# Reading side-chain swaps in a minibinder for an archaeal tRNA-binding domain

How can a binder cover exposed hydrophobic side chains while satisfying the acids and bases around them? That is the problem posed by this site on an archaeal tRNA-binding domain-containing protein. All structures and binding outcomes here are computed, not measured.

Target: MHFENLNLRVGKINAVKDHSNADRLYVISVDLGKISRDLQIVSGIREFYTKEELLGKNIIVLVNLESAVFRGIESNGMLLAADFSGDISLLTANGSSQGDRVFIENMNLDSEEEKITFEDWKKIKLTTLNNKVKLDNLFLKTDNEEVITDKEVSDGCNIQ

Starting 80-residue helical binder: MKLSEEQKEEIAERLLEFLDGKGVPESVIDELVDMIKNGADENELFDYLLDSPLAKEKLSVSMRFELMYAIAKIFEEVNQ

Here is the predicted structure of the unmutated complex.
């Protein structure tokens, strides 16, 4: 399992709804440009973000994660966030466009990404440094900028 | 959504296997297994992970979501 197996994209949140059957879950629609105009994600971030804070927000999405069903609603990807001190900070790239690929230096961008399991995802250890996100010594970036956390976070936080 | 005793045992075994080496406190493990043995469905387990004071005190946000994802997959596989 290598970082190249992750299909990480910039997305823009189009809609946020309360999950009808789960008080702590949001059902989130993400615009990923040509990848998907409306990727549905179920996320447990309601404790940390209001709908108003989320709507229109640029976020980083793992798009090739295996689907899962949470309280009857299908989730087809995952928003990436730093986990710190009982809070979270969503990853973002505000100068980038929907569908833009997130990569590291020397990554093979031509590879086809198959669906990966959640366990596969957890094998890739991403951490924070100065509100940026790295794998070992390589920072996650788009063509335009480095990926950052949307809040101030301590160094060495794990990414979910 | 009534689980057989065999299904409860399989879900509990798979969850314990997943939890091995994850650093989850025994108190949380014991509650999850007890809930499963008493017939909790996946949604009741999600509620525990999201809302329970014990889960919120003892588990990181990352670990709570990781467990929710694992539980969703285990129940899906056991129910075919």
């Amino acid at each position: 399992m290598h970082f190249e197996n992750l299909n990480l994209r910039v997305g823009k949140i189009n809609a946020v709804k309360d999950h009808s059957n789960a008080d702590r879950l949001y059902v989130i629609s993400v615009d990923l440009g040509k990848i998907s105009r409306d990727l549905q994600i179920v996320s447990g971030i309601r404790e940390f973000y209001t709908k108003e804070e989320l709507l229109g927000k640029n976020i980083i999405v793992l798009v090739n994660l295996e689907s899962a069903v949470f309280r009857g609603i299908e989730s087809n990807g995952m928003l990436l966030a730093a986990d710190f001190s009982g809070d979270i900070s969503l990853l973002t790239a505000n100068g980038s466009s929907q569908g833009d690929r997130v990569f590291i230096e020397n990554m093979n961008l031509d590879s086809e990404e198959e669906k990966i399991t959640f366990e596969d995802w957890k094998k890739i250890k991403l951490t924070t440094l100065n509100n940026k996100v790295k794998l070992d010594n390589l920072f996650l970036k788009t063509d335009n900028e480095e990926v950052i956390t949307d809040k101030e976070v301590s160094d060495g936080c794990n990414i979910q | 959504m009534k689980l057989s005793e065999e299904q409860k045992e399989e879900i509990a075994e798979r969850l314990l296997e997943f939890l091995d080496g994850k650093g989850v406190p025994e108190s949380v493990i014991d509650e999850l297994v007890d809930m499963i043995k008493n017939g909790a469905d996946e949604n009741e387990l999600f509620d525990y992970l999201l809302d329970s004071p014990l889960a919120k005190e003892k588990l990181s946000v990352s670990m709570r979501f990781e467990l929710m994802y694992a539980i969703a997959k285990i129940f899906e596989e056991v129910n075919q």

Each variant is made from, and compared with, the best design so far. Residues belong to the binder unless marked as the target's.

## Phe46 to Tyr, Val61 to Ile

Problem: Phe46 rests on target Phe70. Val61 touches target Phe48 and Ile88 and makes a backbone hydrogen bond to target Asp83. Is this variant predicted to bind better or worse?

Solution: About the same, so neither swap is kept. Tyr46 still meets target Phe70. Ile61 adds target Gly86 and Asp87 but loses the hydrogen bond, perhaps an even trade.

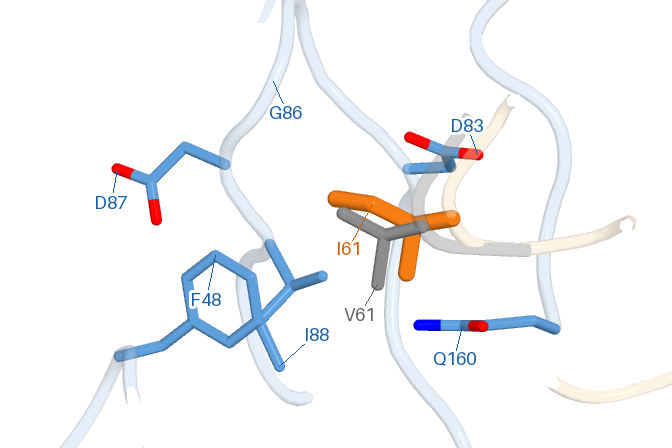
Val61 (gray) to Ile (orange), with target residues including Phe48, Asp83 and Ile88 in blue. Here and below, any dashes link polar atoms that lie close in one sampled model; the description keeps to bonds found in a majority of the models.

## Tyr69 to Lys, Ala72 to Val, Lys73 to Leu

Problem: In helix 5, Tyr69 nestles against target Leu65, Ala68, Phe70 and Phe118. Ala72 touches target Phe70, and Lys73 pairs with target Glu66. What happens to binding?

Solution: It is predicted to fall sharply. No reliable binding arrangement emerges, so lost aromatic packing is only a possible cause.

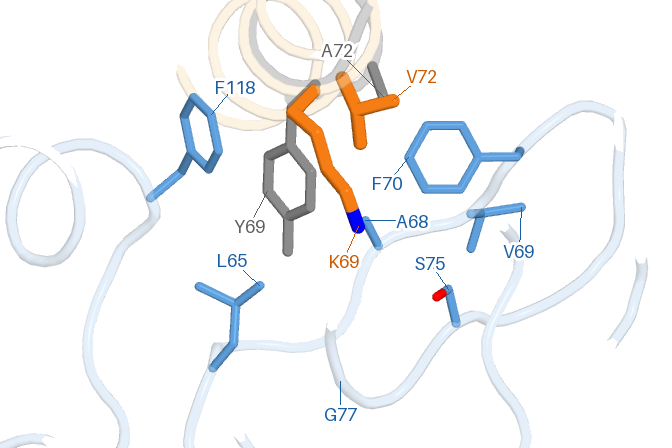
Tyr69 to Lys and Ala72 to Val, near target Phe70 and Phe118.

## Asn43 to His, Tyr69 to Phe

Problem: Asn43 makes a backbone hydrogen bond to target Arg71, and Tyr69 bonds to target Glu66's backbone. Better, worse or tie?

Solution: Worse, by prediction, with the binder's placement uncertain. Losing tyrosine's hydroxyl may matter, but so may His43.

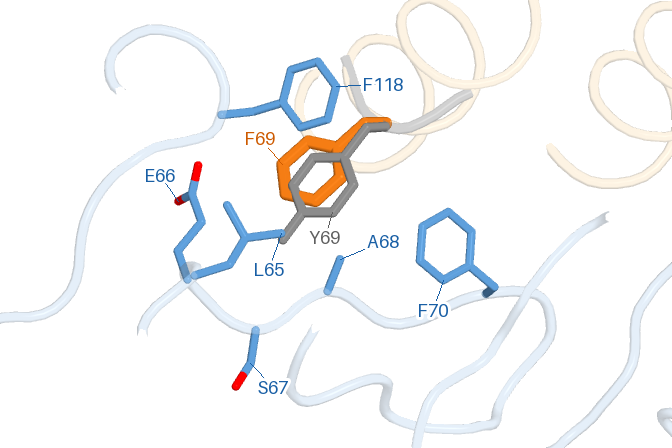
Tyr69 to Phe, near target Glu66 and Phe70.

## Phe18 to His, Glu42 to Asp

Problem: Phe18, in helix 1, grazes target Glu119, and Glu42, in helix 3, grazes target Val69. Tighter or looser?

Solution: Tighter, as modelled, and both swaps carry forward. His18 hydrogen-bonds to target Glu119, while Asp42 makes no lasting contact. A polar ring plausibly suits that carboxylate, though neither swap is tested alone.

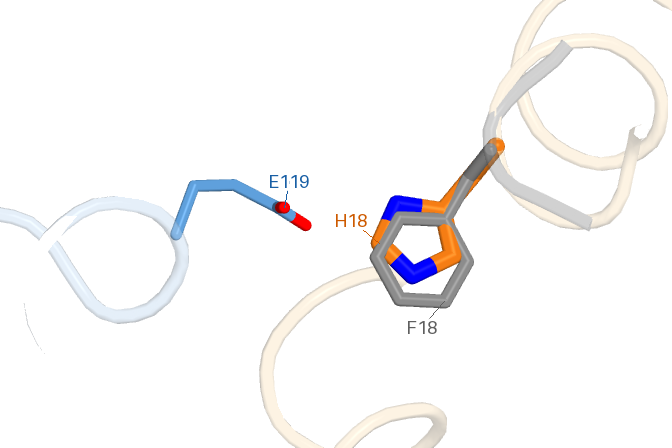
Phe18 to His, beside target Glu119.

## Lys22 to Val, Phe46 to Leu, Tyr69 to Arg

Problem: Loop residue Lys22 pairs with target Glu119, while Phe46 and Tyr69 both touch target Phe70. Does this variant qualify as an improvement?

Solution: No, predicted binding drops steeply. Val22 and Leu46 have no stable contacts, although Arg69 lies against target Phe70 and Phe118. The lost salt bridge and ring packing may both contribute.

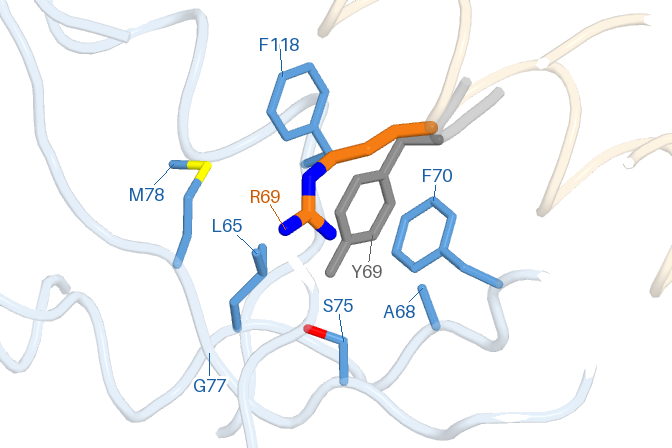
Tyr69 to Arg, near target Phe70 and Phe118.

## Val61 to Ser, Ser62 to Gln

Problem: In helix 5, Val61 touches target Phe48 and Ile88, and Ser62 hydrogen-bonds to target Asp83 and Gln160. Is affinity gained or lost?

Solution: A large loss is predicted. Ser61 reaches only target Phe48, and Gln62 touches the old partners without hydrogen bonds. Weaker packing and lost bonds probably share the blame.

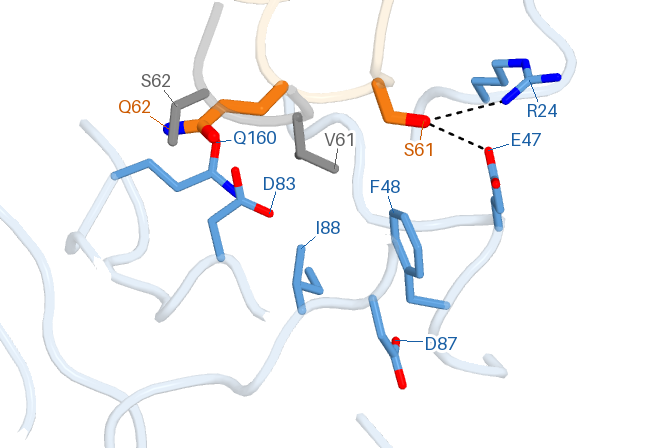
Val61 to Ser and Ser62 to Gln, near target Phe48, Asp83 and Gln160.

## Lys22 to Arg

Problem: Lys22 forms a salt bridge with target Glu119. Should we expect better or worse binding?

Solution: Neither, by prediction, so Lys22 stays. Arginine makes the same bridge, suggesting that either positive side chain serves.

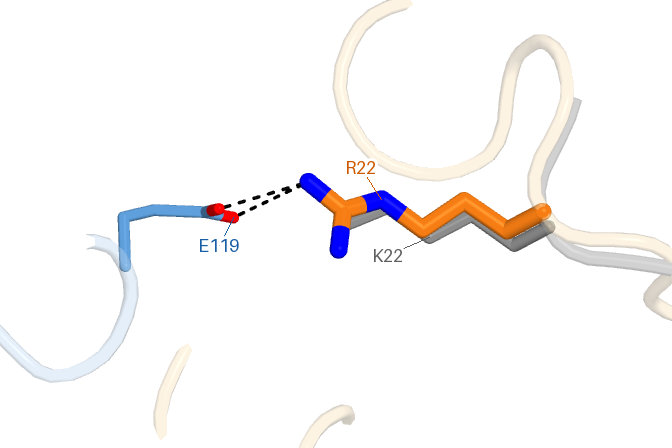
Lys22 to Arg, beside target Glu119.

## Asp47 to Asn

Problem: Asp47, in helix 3, forms a salt bridge with target Arg71. What happens to binding?

Solution: It is predicted to rise greatly, and Asn47 is kept. The amide hydrogen-bonds to target Asp23, while Asp41 and Asp42 now pair with target Arg71. Aspartate probably repels target Asp23, whereas asparagine is neutral and can donate a hydrogen bond.

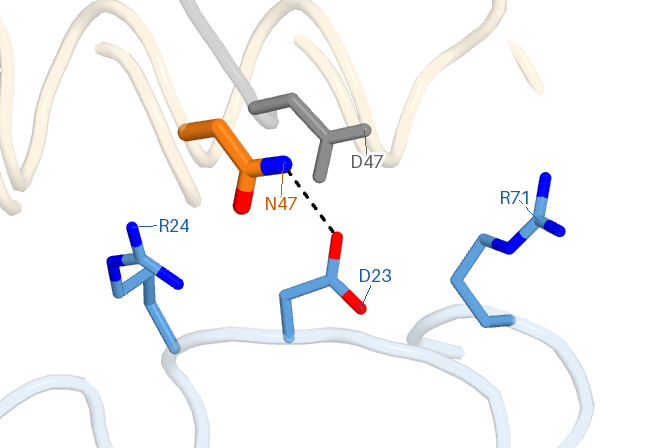
Asp47 to Asn, near target Asp23, Arg24 and Arg71.

## Asn47 to Leu, Glu66 to Lys, Glu76 to Tyr

Problem: Asn47 bonds to target Asp23, Glu66 pairs with target Lys122, and Glu76 touches target Val69. Better, worse or tie?

Solution: Far worse, as computed. All three still touch the target, but the hydrogen bond and salt bridge disappear. Lys66 may also repel target Lys122.

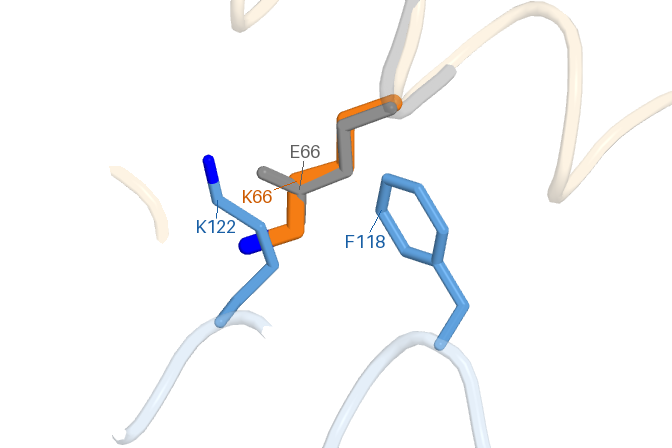
Glu66 to Lys, near target Phe118 and Lys122.

## His18 to Tyr

Problem: In the best design so far, His18 only brushes target Glu119. Tighter or looser?

Solution: Neither, as modelled, so His18 remains. Tyr18 hydrogen-bonds to target Glu119, but that bond may merely replace one with water.

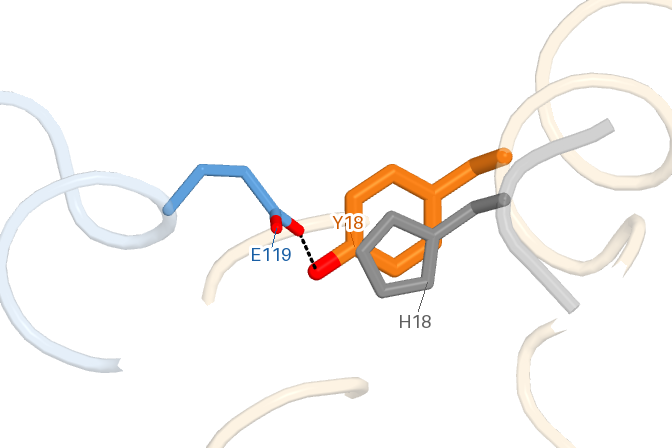
His18 to Tyr, beside target Glu119.

## Ser62 to His

Problem: Ser62 bonds to target Asp83 through hydroxyl and backbone, and to target Gln160 through backbone. Does this swap count as an improvement?

Solution: It does not, as predicted binding goes down. Of those bonds, His62 retains only the backbone one to target Asp83. As with glutamine, a larger side chain seems unable to reproduce serine's geometry.

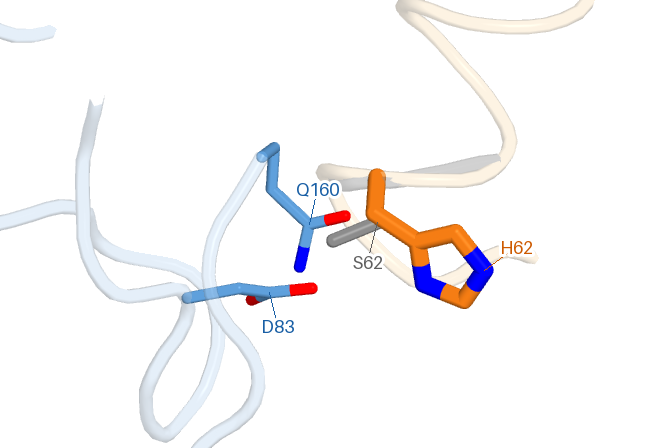
Ser62 to His, near target Asp83 and Gln160.

## Asp51 to Gly, Leu54 to Gln, Tyr69 to Arg

Problem: Asp51 pairs with target Arg24, Leu54 has no regular partner, and Tyr69 touches target Leu65, Ala68 and Phe118. Does the variant gain or lose affinity?

Solution: It gains predicted affinity, and all three swaps carry forward. Gly51 hardly reaches target Arg24, which now meets Asn47. Gln54 remains unengaged, and Arg69 lies against target Phe70 and Phe118, possibly through cation–π attraction. Arg69 also appears in an earlier, much poorer variant, so it cannot take the credit alone.

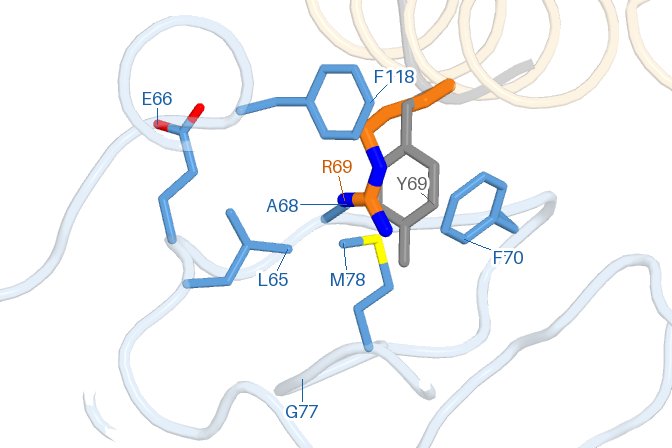
Tyr69 to Arg, near target Leu65, Phe70 and Phe118.

## Glu66 to Lys, Arg69 to Lys, Ala72 to Arg

Problem: Glu66 pairs with target Lys122, Arg69 touches target Phe70 and Phe118, and Ala72 touches target Phe70. Better or worse binding?

Solution: Much worse is predicted, with no dependable placement to inspect. Charge reversal at 66 and crowding at 72 are plausible but unproven causes.

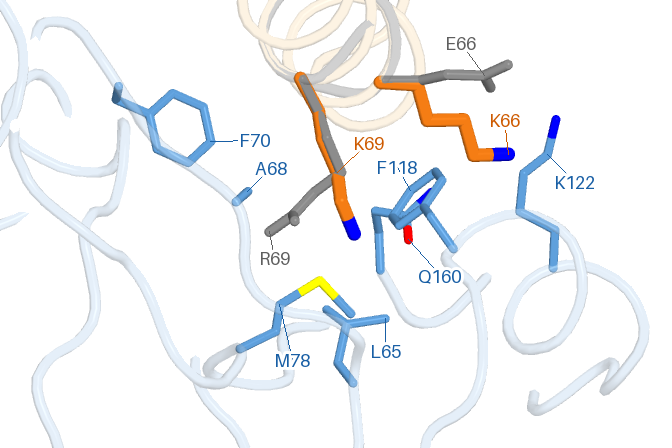
Arg69 to Lys and Glu66 to Lys, overlaid on the earlier design's pose near target Phe70, Phe118 and Lys122.

## Ile29 to Thr

Problem: Ile29, in helix 2, has no persistent target contact. What happens to binding?

Solution: It is expected to stay put, and Ile29 is retained. Threonine finds no partner either, which probably explains the tie.

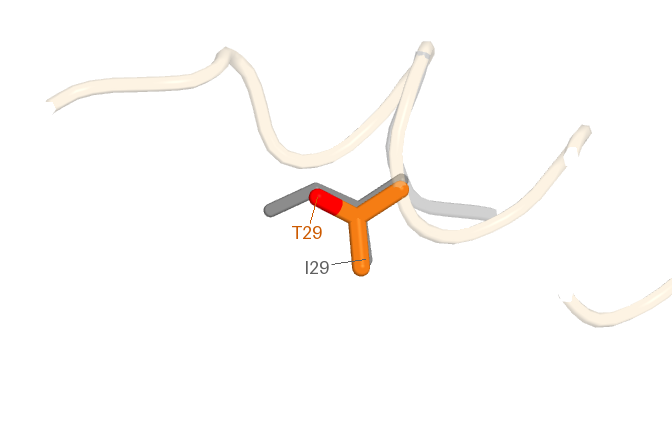
Ile29 to Thr, with no target residue close enough to draw.

## Met68 to Trp

Problem: Met68, in helix 5, rests on target Leu25 and Phe70. Better, worse or tie?

Solution: Worse, by prediction. Trp68 adds target Ser43, but Phe46 loses target Phe70 and Lys22 loses its salt bridge. The bulky ring may shift the binder.

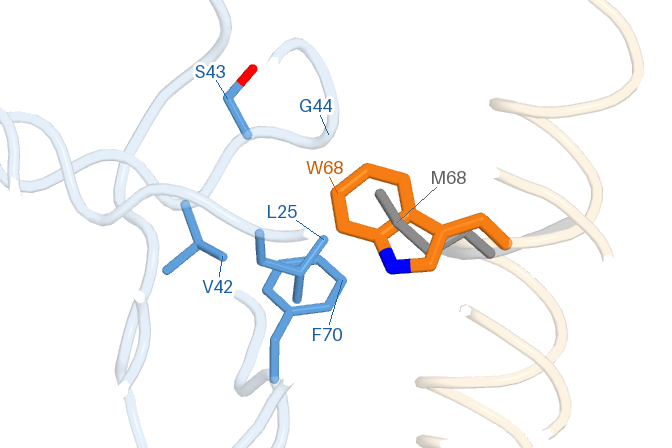
Met68 to Trp, near target Leu25, Ser43 and Phe70.

## Gly51 to Asp, Arg64 to His

Problem: Gly51 skims target Arg24, and Arg64 pairs with target Glu47. Tighter or looser?

Solution: Much looser, as modelled. Asp51 regains its bridge to target Arg24, but His64 loses hold of the target, and Phe65 and Met68 lose some packing. These losses may outweigh the restored bridge, though neither swap is isolated.

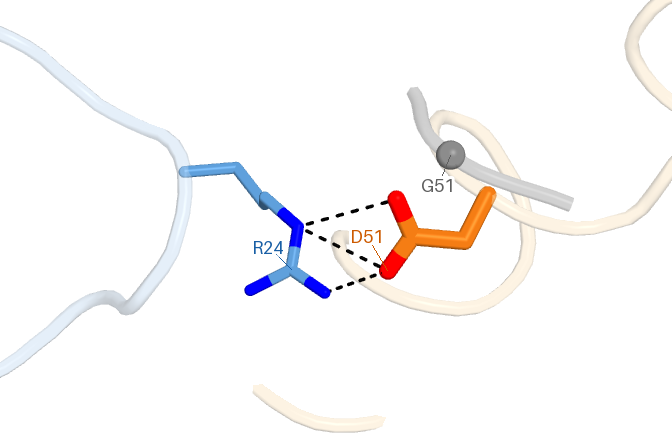
Gly51 to Asp, beside target Arg24.

## What this target wants from a binder

The best design overall carries Phe18 to His, Glu42 to Asp, Asp47 to Asn, Asp51 to Gly, Leu54 to Gln and Tyr69 to Arg. It is predicted to bind far better than the start, through a confidently modelled interface.

Final binder: MKLSEEQKEEIAERLLEHLDGKGVPESVIDELVDMIKNGADDNELFNYLLGSPQAKEKLSVSMRFELMRAIAKIFEEVNQ

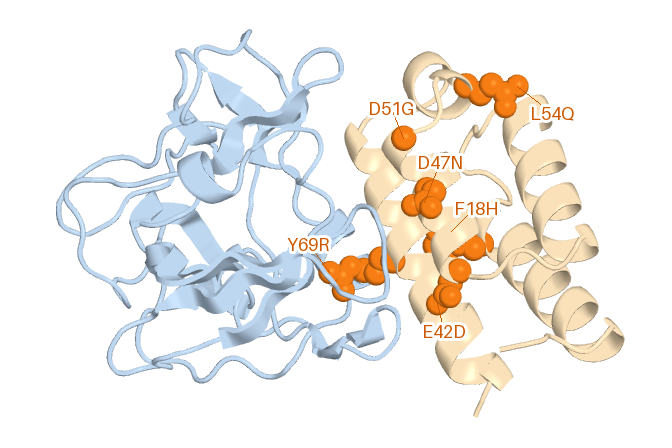
The final complex, with the target pale blue, the binder pale orange and changed side chains as orange spheres.

Helices 3 and 5 carry most of the interface. On helix 3, the predictions most clearly favor neutral, hydrogen-bonding Asn47 beside target Asp23. Acids at 41 and 42 meet target Arg71, and an aromatic ring at 46 covers target Phe70.

On helix 5, they favor a branched hydrophobic residue at 61 against target Phe48 and Ile88, small Ser62 at target Asp83, and flexible Met68 over target Leu25 and Phe70. Less direct evidence supports tyrosine or arginine at 69, alanine at 72, and complementary charges: Lys22, Arg64 and Glu66 opposite target Glu119, Glu47 and Lys122, respectively.

The predictions disfavor aspartate at 47 and added bulk at 62 or 68. Lysine at 66 or 69 also looks risky, although each appears only alongside other swaps.